Client: A lone phenylalanine sits in a loop at an otherwise helical site on this spectrin repeat-containing domain protein from Strongyloidea.

The target: MQRHDEFVHGMRAVEKQVAELCREAERLWTAFPNTREHLEVRKMDMEEQLKDILEGTRRHHERLQHMESLQAYFQEYRELMQWMKAMQATMTSEQLPRDVVGCEALARRHDEYNVEMQGRKSHIDEFTRQGKQMIQAGHVLSQEIGEKVR

The starting minibinder: GKYTDPEAAAFLDRAFSLTLAILVGSDSEEVRDRALRIFRRFVRALENGEDPDEPLDELVEEARRLQ

How do they meet?

Consultant: Two binder helices cover a hydrophobic strip around target L21, flanked by charged residues, while the binder's N-terminal end meets that phenylalanine, F32. All structures and outcomes here are computed, with no experimental confirmation.

Client: Binder A9 in the first helix grazes target T35, and binder F39 in the second rests on target L21, E24 and A25. What do A9V and F39L do?

Consultant: They bring a predicted loss, with no reliable pose. Leucine may fill the ring's space poorly, but either change could be responsible.

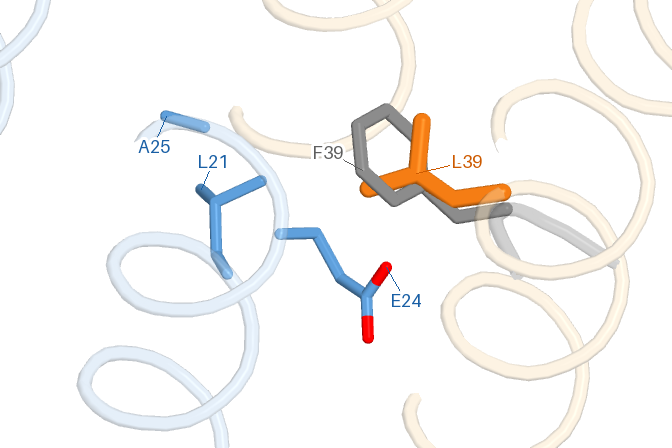
F39L beside target L21, E24 and A25, with the old side chain gray, the new one orange and target residues blue. In every panel, a dashed line is a polar contact in that particular model; the text follows the consensus of the predictions, so the two can differ.

Client: And F16I with R40K? Binder F16 touches target L21, C22, A25 and M46; binder R40 forms salt bridges with target E20 and E24.

Consultant: A predicted gain, so this becomes the working design. Isoleucine meets target R42 and M46, lysine keeps the E20 bridge, and binder V24 reaches target I53. The smaller isoleucine may let the helix settle differently, though neither change is isolated.

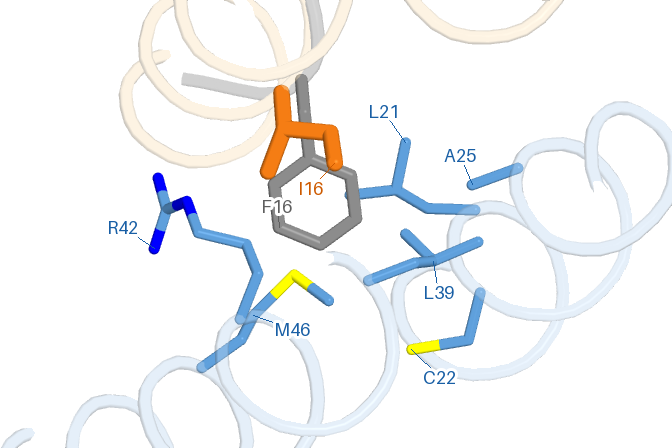
F16I among target L21, A25, R42 and M46.

Client: What about D13N and F39W? Binder D13 engages target H38 and R42, while binder F39 still covers target L21, E24 and A25.

Consultant: This variant shows a predicted loss. Tryptophan keeps those contacts and hydrogen-bonds to target L21's backbone, but asparagine gives up the R42 salt bridge. Lost charge or excess bulk could explain it.

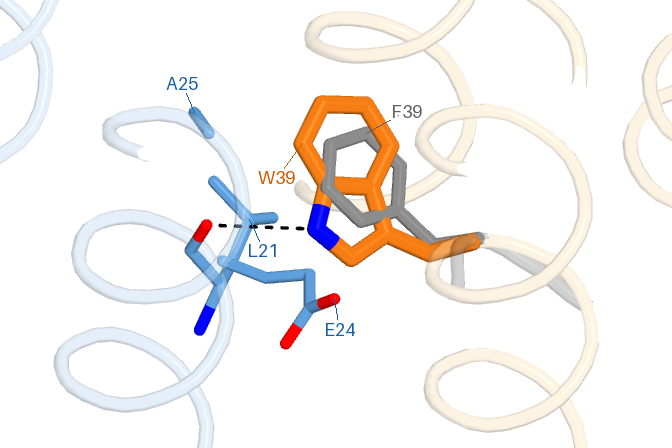
F39W beside target L21, E24 and A25.

Client: Binder S17 hydrogen-bonds to target R42, and binder V43 touches target E24, R27 and L28. How do S17G and V43A fare?

Consultant: The result is a predicted loss. Glycine makes no lasting contact, and alanine retains only target L28. Glycine may also loosen the helix.

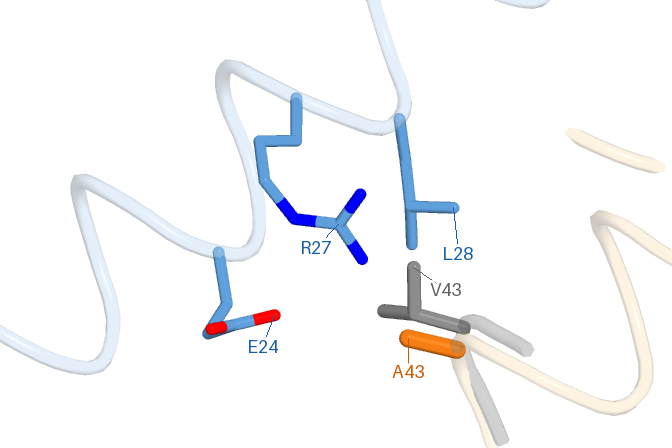
V43A near target E24, R27 and L28.

Client: And L23Q with K40E? Binder L23 lies against target Q17, V18 and L21; binder K40 pairs with target E20.

Consultant: Another predicted loss. Glutamine keeps only target Q17, and glutamate sits beside the acidic target E24. Reduced hydrophobic packing and charge repulsion are both plausible causes.

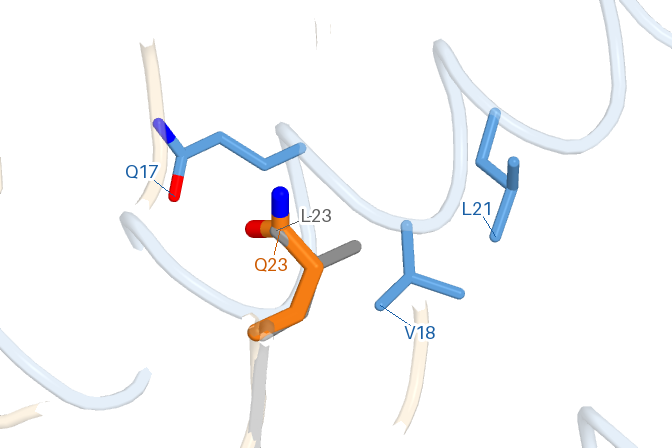
L23Q beside target Q17, V18 and L21.

Client: What does V24L do alone, where the binder's first helix touches target I53?

Consultant: It yields a predicted gain and is carried forward. Leucine reaches target L50 as well as I53, and binder L20 picks up target L21. The longer side chain probably covers this hydrophobic patch more fully.

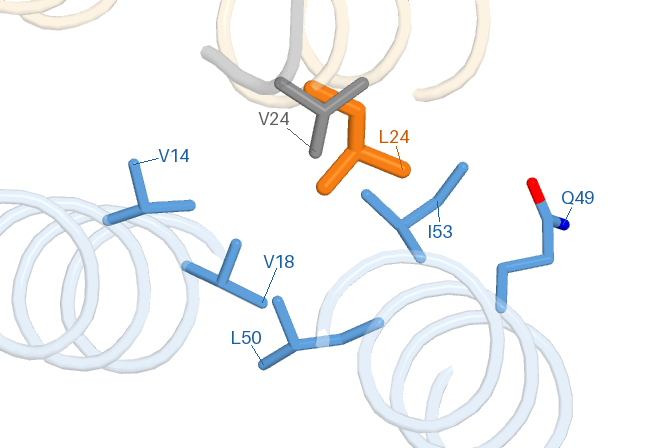
V24L near target Q49, L50 and I53.

Client: Binder A9 only brushes target T35 and H38, as binder E29 does target H9, A13 and Q17. What about A9D and E29L?

Consultant: The prediction is essentially level, so neither is kept. Aspartate touches target T35 and hydrogen-bonds to H38, leucine skims Q17, and binder L36 leaves target E20. These shifts may offset one another.

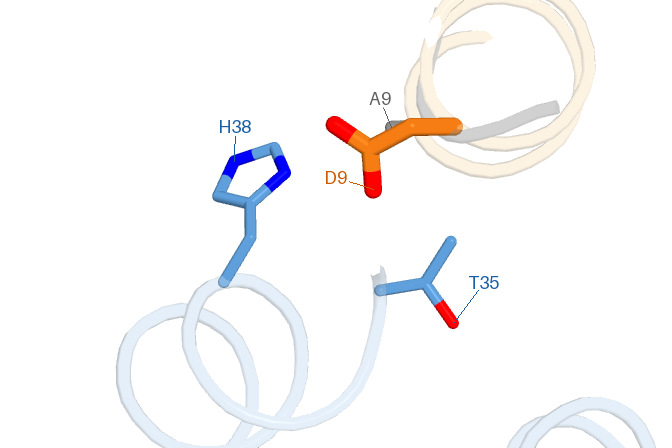
A9D beside target T35 and H38.

Client: And L12M with F39H? Binder L12 contacts target L28 and L39; binder F39 sits on target L21, E24 and A25.

Consultant: Together they give a predicted gain and enter the working design. Methionine adds target E24 and A25 to leucine's contacts, while histidine holds L21 and E24. Flexible methionine may fill space the smaller ring leaves, but the credit cannot be divided.

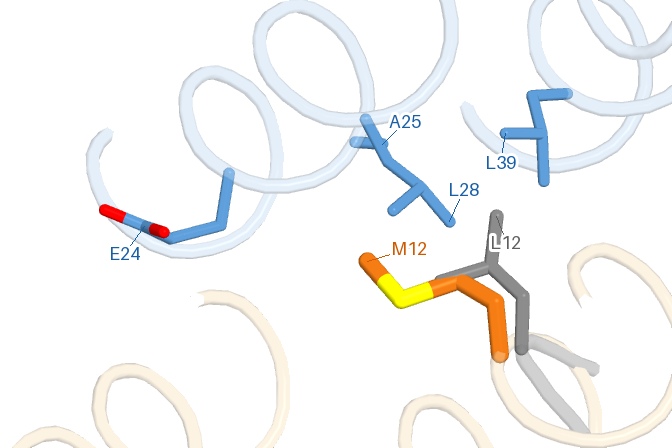
L12M among target E24, A25, L28 and L39.

Client: Suppose H39F and K40R restore the original residues, replacing that histidine and the lysine paired with target E20?

Consultant: That brings a predicted loss. Phenylalanine regains target A25, and arginine bridges both E20 and E24, so the contacts do not explain the outcome.

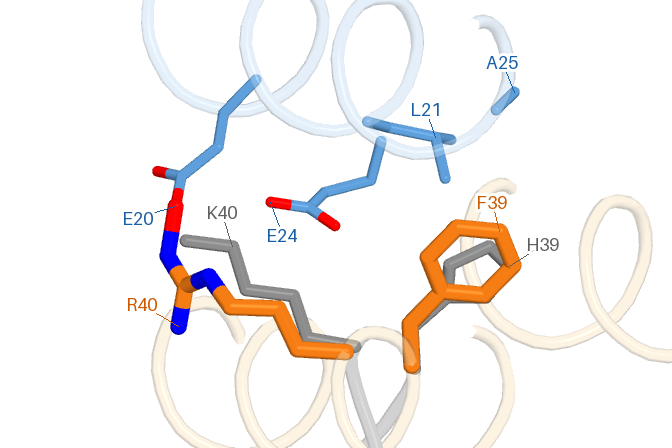
H39F and K40R beside target E20, L21, E24 and A25.

Client: Binder A8 touches target F32. Binder R32 lies against target V14 and hydrogen-bonds to Q17. What follows from A8S and R32M?

Consultant: A large predicted loss, leaving the binder's placement uncertain. Methionine cannot replace arginine's hydrogen bond, and polar serine may suit the aromatic ring less well; either could matter.

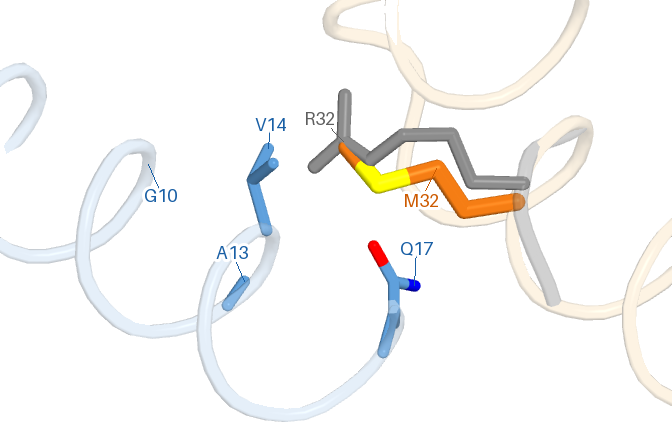
R32M laid onto the working design's pose, near target G10, A13, V14 and Q17.

Client: What about D5R with K40R? Binder D5 touches target F32 and T35 and hydrogen-bonds to N34; binder K40 bridges to target E20.

Consultant: Little difference is predicted, and the working design stays. Binder R5 merely touches target N34, while binder R40 preserves the bridge. Binder M12 shifts toward target F32 and T35, perhaps compensating.

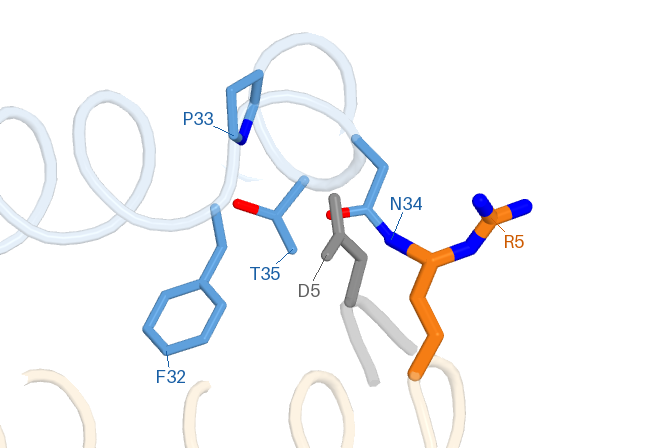
D5R near target F32, P33, N34 and T35.

Client: And A8L with K40R, replacing the alanine on target F32 and the lysine on target E20 and E24?

Consultant: Again the prediction holds steady, and neither is adopted. Leucine keeps target F32 and arginine keeps the E20 bridge, so each seems to do its predecessor's job.

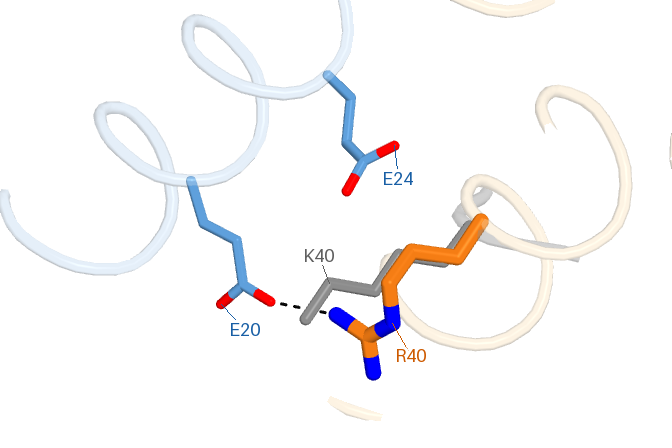
K40R beside target E20 and E24.

Client: Binder L36 contacts target Q17, E20 and L21; binder H39 contacts target L21 and E24. How do L36F and H39D fare?

Consultant: The predicted loss is large, and no dependable pose emerges. Phenylalanine may crowd the interface, while aspartate would put negative charge near target E24 and hydrophobic L21.

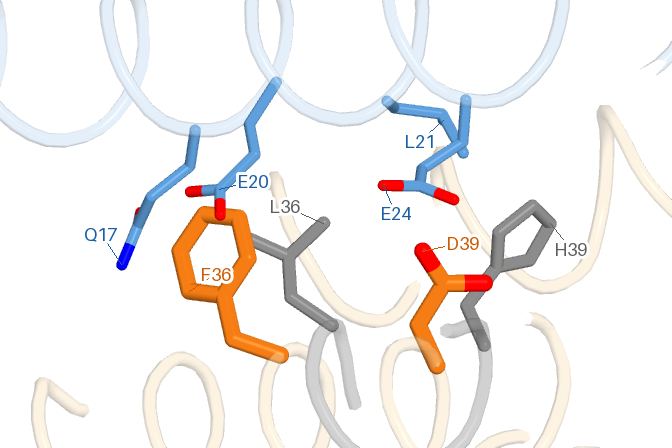
L36F and H39D laid onto the working design's pose, beside target Q17, E20, L21 and E24.

Client: What of D5N and L23E? The aspartate hydrogen-bonds to target N34, and the leucine covers target Q17, V18 and L21.

Consultant: This variant also suffers a large predicted loss and cannot be placed reliably. Burying glutamate against hydrophobic residues is a likely cause, though asparagine may contribute.

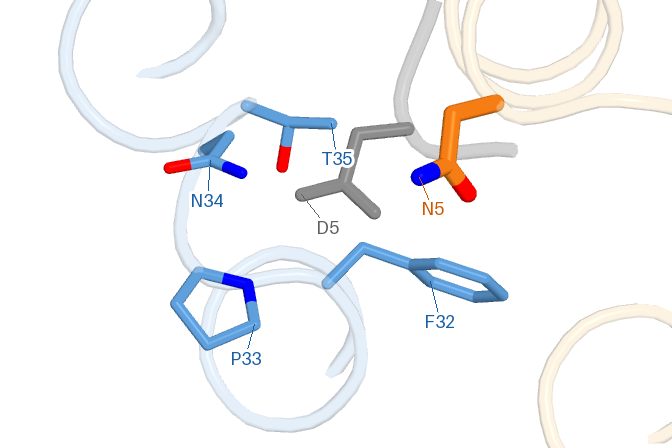
D5N laid onto the working design's pose, near target F32, P33, N34 and T35.

Client: And A8L alone, where alanine meets target F32?

Consultant: The prediction is about even, so alanine stays. Leucine touches the same ring, but binder D5 loses some contacts as binder M12 gains others, suggesting a trade.

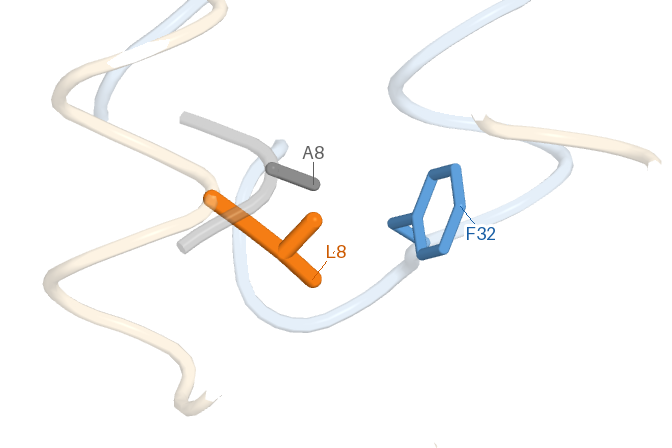
A8L beside target F32.

Client: What about D5R alone, replacing the aspartate against target F32, N34 and T35?

Consultant: No clear gain or loss is predicted, and aspartate stays. Arginine touches only target N34, without hydrogen bonds, which suggests those bonds are dispensable.

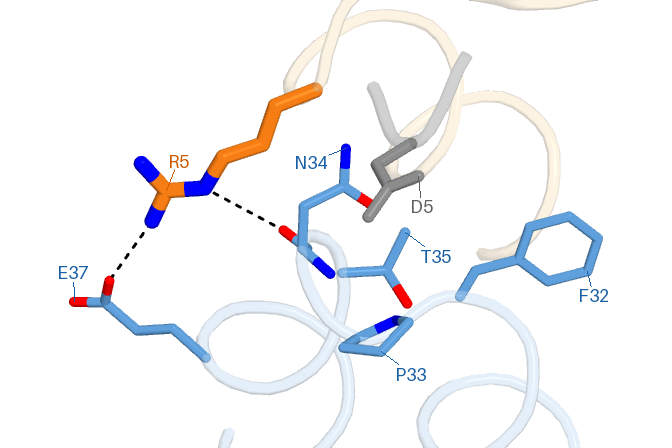
D5R near target F32, N34, T35 and E37.

Client: Binder L20 rests on target L21 and M46, and binder E47 forms a salt bridge with target R27. What do L20V and E47P do?

Consultant: They produce a large predicted loss, with no trustworthy pose. Valine has less reach, while proline removes the charge and may distort the second helix.

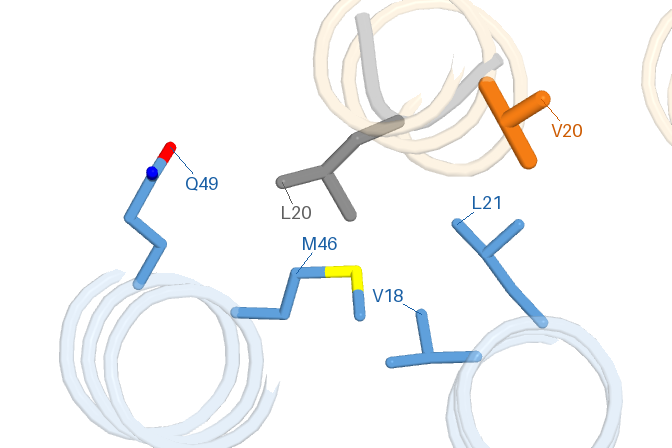
L20V laid onto the working design's pose, near target V18, L21, M46 and Q49.

Client: Which design comes out best overall?

Consultant: The one carrying L12M, F16I, V24L, F39H and R40K. It shows a large predicted gain over the start, with a confidently modelled interface.

Its sequence: GKYTDPEAAAFMDRAISLTLAILLGSDSEEVRDRALRIHKRFVRALENGEDPDEPLDELVEEARRLQ

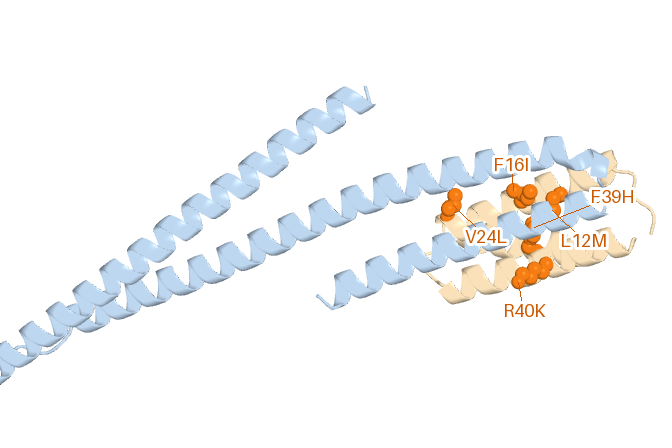
The final complex, with the target pale blue, the binder pale orange and side chains that differ from the start as orange spheres.

Client: So what does this target want from a binder?

Consultant: The predictions favor nonaromatic hydrophobic side chains along its helices: binder L20, L23 and L36 around target L21, binder M12 on target A25 and L28, binder I16 on target M46, and binder L24 reaching target L50. Only that last leucine's benefit is isolated.

At binder 39 they appear to favor histidine, since restoring phenylalanine loses ground alongside K40R, a change tolerated elsewhere. Around the edges they favor complementary polar partners: binder D13 and S17 for target R42, binder R32 for target Q17, a positive residue at binder 40 for target E20, and binder E47 for target R27. Binder positions 5 and 8, near target F32, allow some variety.

Judging from paired changes, the predictions disfavor acids at binder 23, 39 or 40, bulkier rings at 36 or 39, shorter side chains at 20 or 43, and glycine or proline at helical contact positions.